# Shaping a minibinder for an isomerase surface

The target is 5-carboxymethyl-2-hydroxymuconate delta isomerase from *Aliicoccus persicus*. The site is a mostly helical surface rich in acidic side chains.

Target sequence: MPHLYIEYTDNLDIDITRLLSVSQKALLEFPDIIPVGGLRIRAVKHTDYIIADGQANDGFVHLILKLGAGRTDQVKDEITQHLFDAVSNALDEIFDSQSIALSLELHEFTHPTLKRNNIHARFKK

Starting minibinder, 84 residues: QTLPERFVAMGSAEFDGELARYARRMAELKAEGSIEAWRERIALIKDLYDIRRALLRAARRATDPRLRESWQAHIRSIDVVLDR

Predicted structure:
């Protein structure tokens, strides 16, 4: 059950619709790992924040990827690295013109999750 | 000379030929569909990310408007291949 949270500060000149699309494509490129019907991505804009020493107009983009357990460390490293690279590339113009930190963390659901999801029906074979 | 430095230095005809080679190989690997093909395709995408970043830096530093526009055109061509 893949969830991605894109948290970002409102002082960045980000095309968030593009960033959502880039993130979706990056995650769906993993064969047999990310079920399309379970993928849910959202962006959360922050209006109240302090970064570093608070003396400059700094911003951040922080990614939280939540996945079910059962993947190898190699697969987790490949998923997170590819997602990070895709988002980093999409933010290259921002990194050139603004002060920004980008980060990604992976969380695994180790306890069983409860689900009811009829979206999968559109992707059944 | 690094791979990104070579692409920044290329003339447009050579750049277009090399980028087309990347696009063809990426398409072949996607059609193959194996995990090994996927890993190779991701490495090519990573190369394109590095090249794009180098072109962006070159265009930002450029004082000659013709060079700046040429590098911006190359960036747009990479974005088509990346499907962005």
């Amino acid at each position: 059950m893949p969830h991605l949270y894109i948290e970002y500060t409102d002082n960045l000149d980000i095309d968030i619709t593009r960033l959502l699309s880039v993130s979706q494509k990056a995650l769906l490129e993993f064969p047999d790992i990310i079920p399309v019907g379970g993928l849910r991505i959202r962006a959360v804009k922050h209006t109240d924040y302090i970064i570093a020493d608070g003396q400059a107009n700094d911003g951040f983009v922080h990614l939280i990827l939540k996945l079910g357990a059962g993947r190898t460390d190699q697969v987790k490293d490949e998923i997170t690295q590819h997602l990070f690279d895709a988002v980093s590339n999409a933010l290259d113009e921002i990194f050139d013109s603004q002060s920004i930190a980008l980060s990604l963390e992976l969380h695994e659901f180790t306890h069983p999750t409860l689900k009811r999801n009829n979206i999968h029906a559109r992707f059944k074979k | 000379q690094t791979l990104p430095e070579r692409f920044v230095a290329m003339g447009s005809a050579e750049f277009d030929g090399e980028l087309a080679r990347y696009a063809r190989r990426m398409a072949e690997l996607k059609a193959e569909g194996s995990i090994e093909a996927w890993r190779e395709r991701i490495a090519l995408i990573k190369d394109l990310y590095d090249i794009r970043r180098a072109l962006l830096r070159a265009a930002r530093r450029a004082t000659d408007p013709r060079l700046r526009e040429s590098w911006q055109a190359h960036i747009r061509s990479i974005d088509v291949v990346l499907d962005r």

All structures and outcomes here come from computation, and none from experiment. Each design mutates the best design so far and is compared with it. Residues belong to the binder unless marked as the target's.

## Helix 3 and the binder's tail

What do p.Trp38Asp and p.Arg39Met do to the starting design?

Prediction: They are expected to hurt. Early in helix 3, Trp38 rests against target Glu29, Phe30, Pro31 and Glu78, whereas Asp38 finds no lasting partner. Met39 reaches target Phe30 but gives up arginine's salt bridge to target Glu78. A more negative binder probably suits this acidic patch poorly.

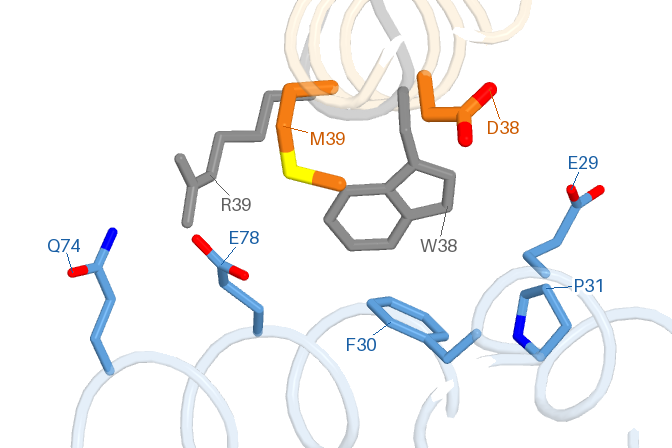
Mutations p.Trp38Asp and p.Arg39Met, with old side chains gray, new ones orange, and target residues including Glu29, Phe30 and Glu78 blue. Each close-up shows one of several predicted models, with close polar atoms joined by dashes; the text counts only contacts that most of the models share.

How do p.Leu82Glu and p.Asp83Trp fare in helix 4?

Prediction: The computed effect is strongly negative. Asp83 holds target Lys25 through a salt bridge and a backbone hydrogen bond, while Trp83 only grazes target Glu29. Glu82 loses leucine's faint contacts. Losing the link to target Lys25 may be the larger cost.

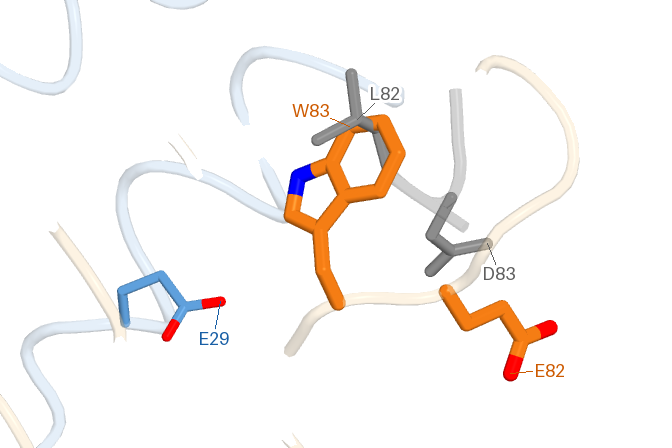
Mutations p.Leu82Glu and p.Asp83Trp with target Glu29, the old binder superimposed on the new pose.

What about p.Arg53Lys with p.Leu56Asp?

Prediction: Modelled binding is greatly reduced, and the binder has no reliable placement. Arg53 had paired with target Asp92, and Leu56 had lain against target Asp92 and Glu93. An aspartate there would plausibly repel both.

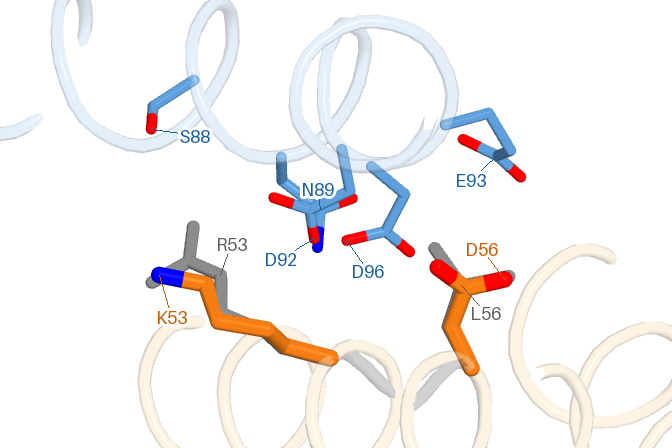
Mutations p.Arg53Lys and p.Leu56Asp, overlaid on the earlier pose by target Asp92 and Glu93.

What happens with two smaller side chains, p.Ile42Val and p.Leu82Ala?

Prediction: The pair is computed to be favorable, and both carry forward in the best design so far. Val42 keeps isoleucine's contact with target His82, while Ala82 drops leucine's light touch on target Lys25 and Asn89. These contacts do not explain the gain.

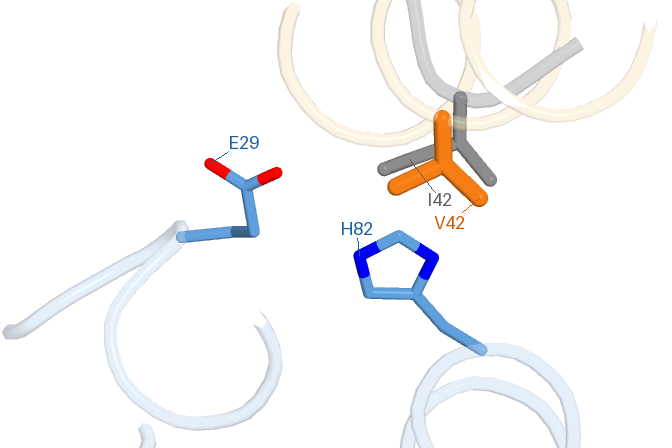
Mutation p.Ile42Val beside target Glu29 and His82.

How does the reversal p.Val42Ile combine with p.Arg84Gln?

Prediction: Together they are predicted to impair binding severely. Ile42 touches target Glu29 as well as His82. The terminal Arg84 had sat near the similarly charged target Arg18, and Gln84 instead brushes target Lys25. Neither change looks costly, and although Arg39 loses its packing against target Glu78, the size of the drop is unexplained.

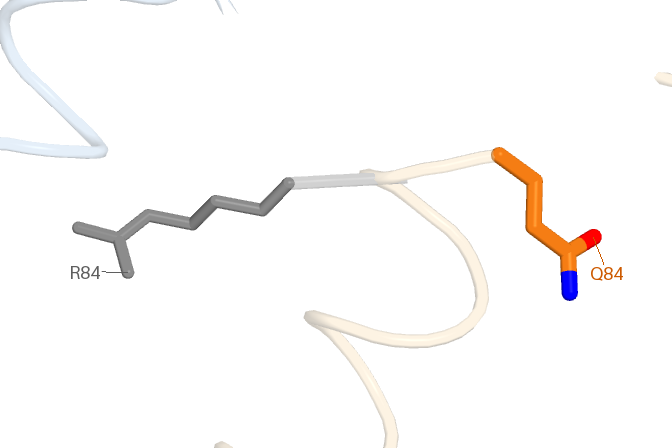
Mutation p.Arg84Gln, with the old binder superimposed on the new pose.

## The face of helix 3 and the preceding loop

What follows from p.Gly33Lys and p.Tyr49Leu?

Prediction: Computed binding is sharply reduced, with no dependable docking arrangement. Tyr49 had spread across target Asp85, Ala86 and Asn89, a surface leucine may cover poorly. Gly33 had no stable target contact, but its flexibility could matter to the loop.

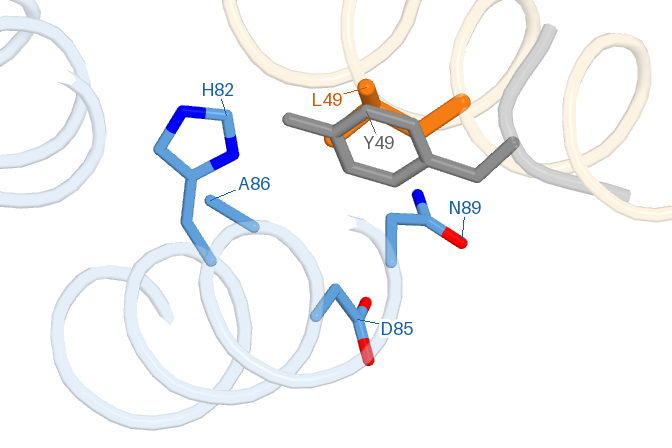
Mutation p.Tyr49Leu with target Asp85, Ala86 and Asn89.

Do the larger side chains of p.Lys46Arg and p.Leu56Tyr change things?

Prediction: They are expected to hurt badly. Arg46 turns lysine's packing against target Asp85 into a salt bridge. Tyr56 keeps leucine's contact with target Glu93, leaves target Asp92 and hydrogen-bonds to target Asp96. These attractive-looking contacts do not account for the loss, though burying polar groups can cost more than their bonds repay.

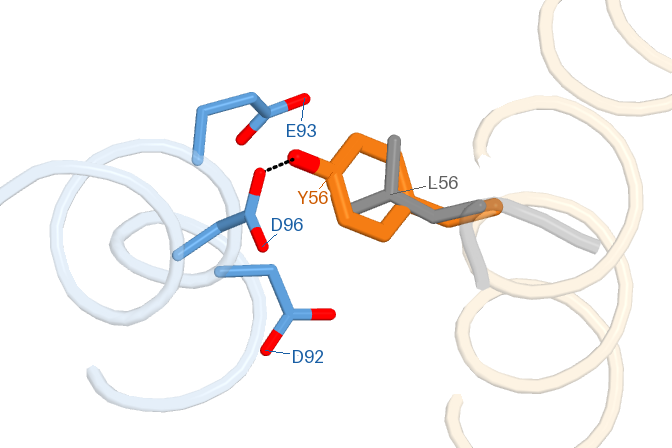
Mutation p.Leu56Tyr beside target Asp92, Glu93 and Asp96.

Where do p.Trp38Asn and p.Tyr49Met lead?

Prediction: The pair is computed to be highly unfavorable, leaving the binder's position uncertain. Two rings go at once: Trp38 from target Glu29, Phe30 and Glu78, and Tyr49 from around target Ala86. The smaller replacements probably cannot cover the same surfaces.

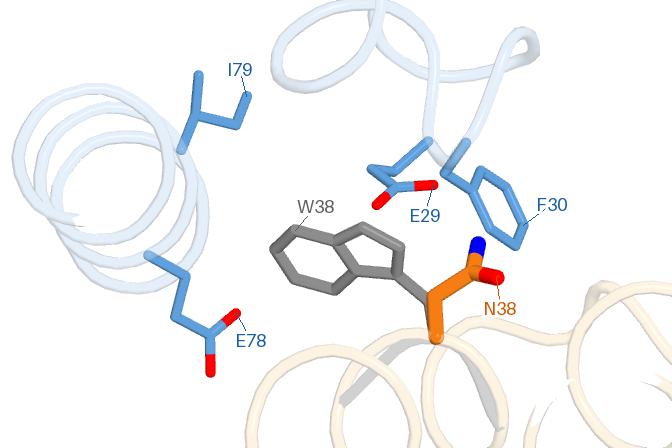
Mutation p.Trp38Asn, overlaid on the earlier pose by target Glu29, Phe30 and Glu78.

What is the effect of p.Ile45Val with p.Lys46Arg?

Prediction: The modelled effect is negative. Val45 touches target His82 as isoleucine does, and Arg46 again gains a salt bridge to target Asp85. The contacts offer no clear cause. Both Arg46 designs lose ground, which hints that lysine fits better, though neither isolates that mutation.

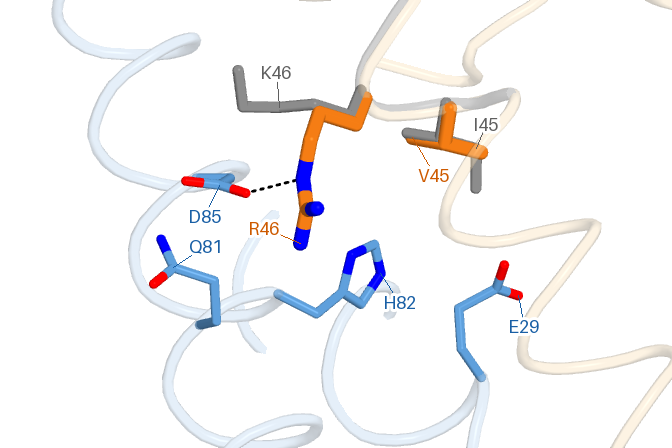
Mutations p.Ile45Val and p.Lys46Arg near target His82 and Asp85.

How does the binder respond to p.Gly33Phe and p.Arg52Gln?

Prediction: Expected binding is much reduced, and no trustworthy complex emerges. Neutral glutamine cannot reproduce the salt bridge from Arg52 to target Glu93, and phenylalanine may also strain the loop.

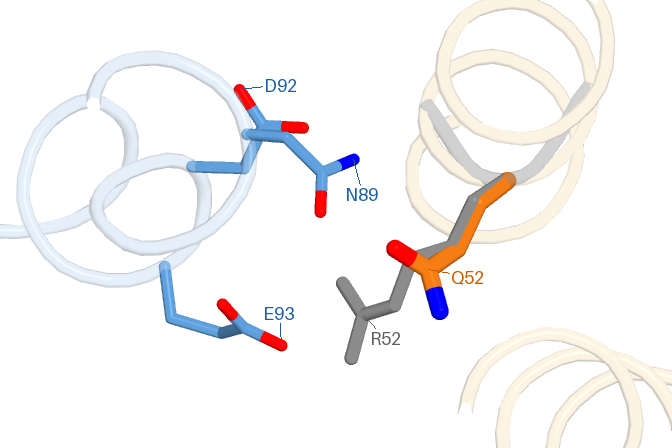
Mutation p.Arg52Gln, overlaid on the earlier pose by target Asn89, Asp92 and Glu93.

And p.Gly33Met with p.Arg39Tyr?

Prediction: These are predicted to impair binding greatly, and the binder cannot be placed with confidence. Arg39 had both leaned on target Glu78 and paired with its charge. Tyrosine offers bulk without that charge, although replacing the loop glycine could also be responsible.

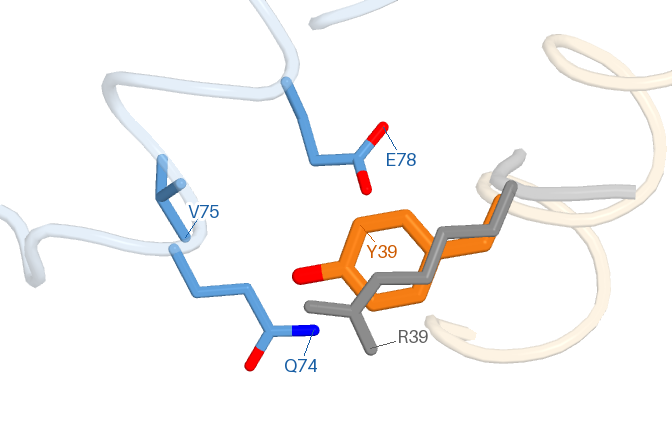
Mutation p.Arg39Tyr with target Gln74, Val75 and Glu78.

What comes of p.Ser34Gly and p.Tyr49Trp?

Prediction: The computed effect is steeply negative, with no settled binding mode. Ser34 had only skimmed target Phe30. Tryptophan may be too bulky for tyrosine's place on the target helix, or the extra glycine may loosen the loop.

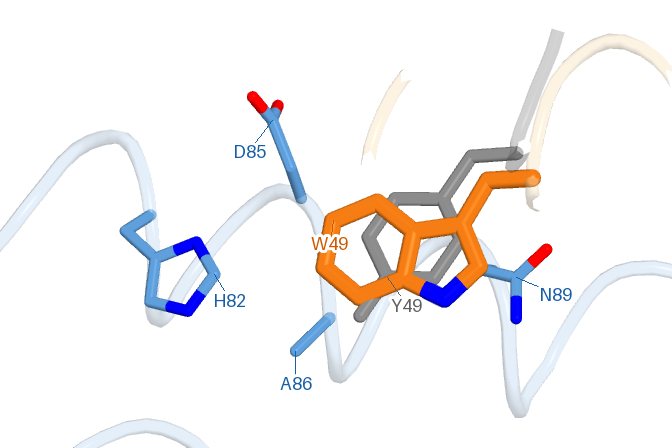
Mutation p.Tyr49Trp with target His82, Asp85, Ala86 and Asn89.

## Across helices 3 and 4

How do p.Tyr49Arg and p.Asp83Glu perform?

Prediction: They are expected to hurt considerably, and the docking is uncertain. Arginine could in principle pair with target Asp85, but it lacks tyrosine's ring. Glutamate keeps the charge Asp83 offers target Lys25, though its extra length may disturb that salt bridge.

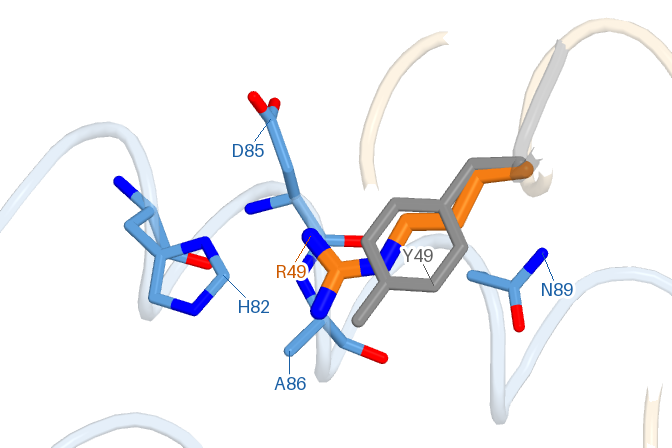
Mutation p.Tyr49Arg, overlaid on the earlier pose by target Asp85, Ala86 and Asn89.

What changes with p.Tyr49Phe and p.Arg84Leu?

Prediction: Modelled binding is heavily reduced, without a reliable bound structure. Phenylalanine keeps the ring that had covered target Asp85, Ala86 and Asn89, so tyrosine's hydroxyl may matter. So may Arg84, despite its nearness to target Arg18, since both designs replacing it fall far behind.

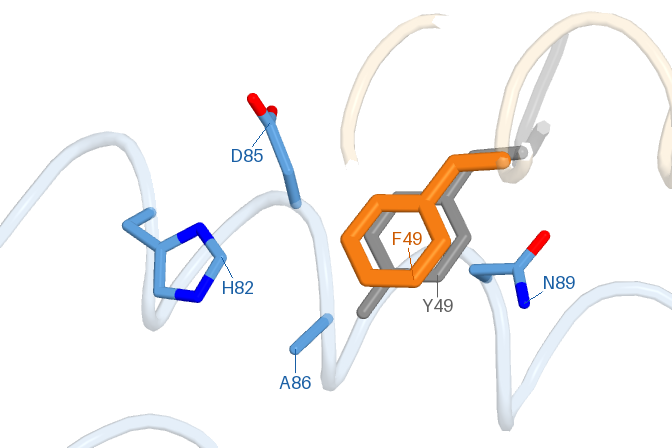
Mutation p.Tyr49Phe with target Asp85, Ala86 and Asn89.

What about p.Trp38Arg with the reversal p.Ala82Leu?

Prediction: The pair is predicted to improve binding, and both enter the best design so far. Arg38 gives up tryptophan's contact with target Glu29 but still lies against target Phe30, and it forms salt bridges to target Asp32 and Glu78. Leu82 grazes target Asn89, and Asp83 regains its backbone hydrogen bond to target Lys25. Arginine's reach and positive charge, which aspartate and asparagine lack, plausibly suit this patch, though Leu82 may share the credit.

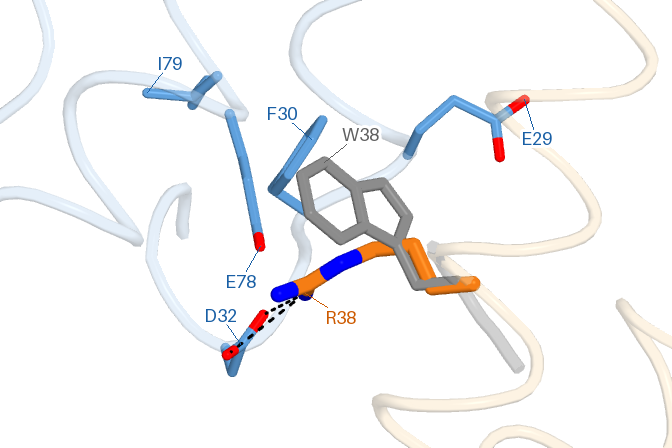
Mutation p.Trp38Arg among target Phe30, Asp32 and Glu78.

How do p.Arg39Gln and p.Leu56Ile compare with that design?

Prediction: They are computed to be unfavorable. Gln39 swaps the salt bridge with target Glu78 for a hydrogen bond, while Ile56 keeps target Glu93 but loses target Asp92. Either change could explain the decline.

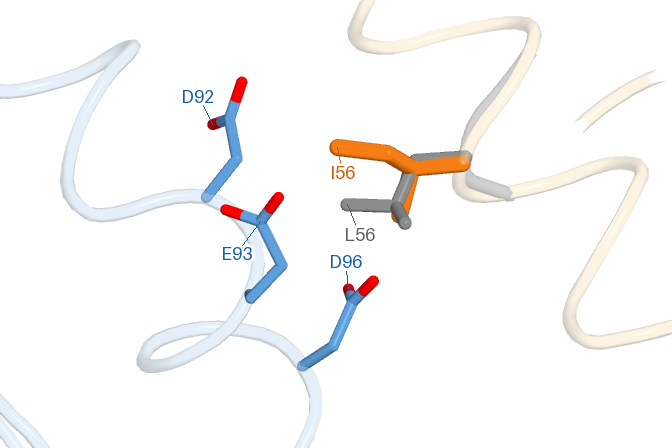
Mutation p.Leu56Ile beside target Asp92, Glu93 and Asp96.

## The whole interface

The best design overall carries p.Trp38Arg and p.Ile42Val, with position 82 back at leucine. Its predicted binding is greatly improved over the start, and its interface is modelled with confidence.

Final sequence: QTLPERFVAMGSAEFDGELARYARRMAELKAEGSIEARRERVALIKDLYDIRRALLRAARRATDPRLRESWQAHIRSIDVVLDR

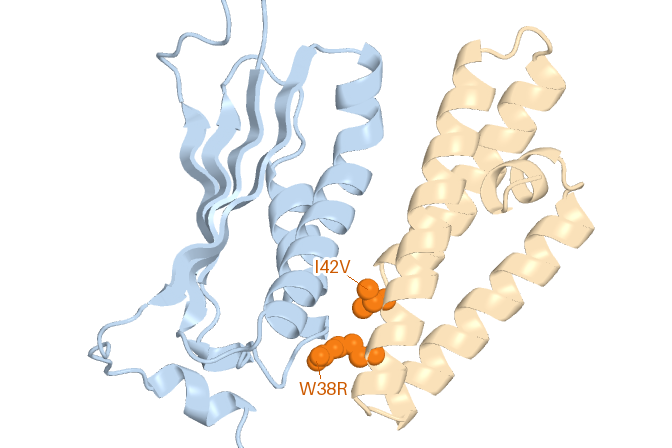
The final complex, with the target pale blue, the binder pale orange, and the side chains from p.Trp38Arg and p.Ile42Val as orange spheres.

The predictions favor a helix that lines up long, positive side chains with the target's acids. Arg38 and Arg39 meet target Glu78, with Arg38 also reaching target Asp32 and Phe30. Arg41, Arg52, Arg53 and Arg60 pair with target Glu29, Glu93, Asp92 and Asp96, respectively.

Between those charges, they favor hydrophobic Val42 and Ile45 against target His82, Lys46 along target Asp85, the Tyr49 ring over target Asp85, Ala86 and Asn89, and Leu56 against target Asp92 and Glu93. On helix 4, Asp83 supplies a backbone hydrogen bond to target Lys25.

The predictions argue against acids at positions 38 and 56, neutral replacements for Arg39 or Arg52, arginine at 46, and replacing Tyr49, Gly33, Asp83 or Arg84. Every mutation comes with a partner, so these preferences are inferences, and keeping Tyr49 is the one with the most repeated support.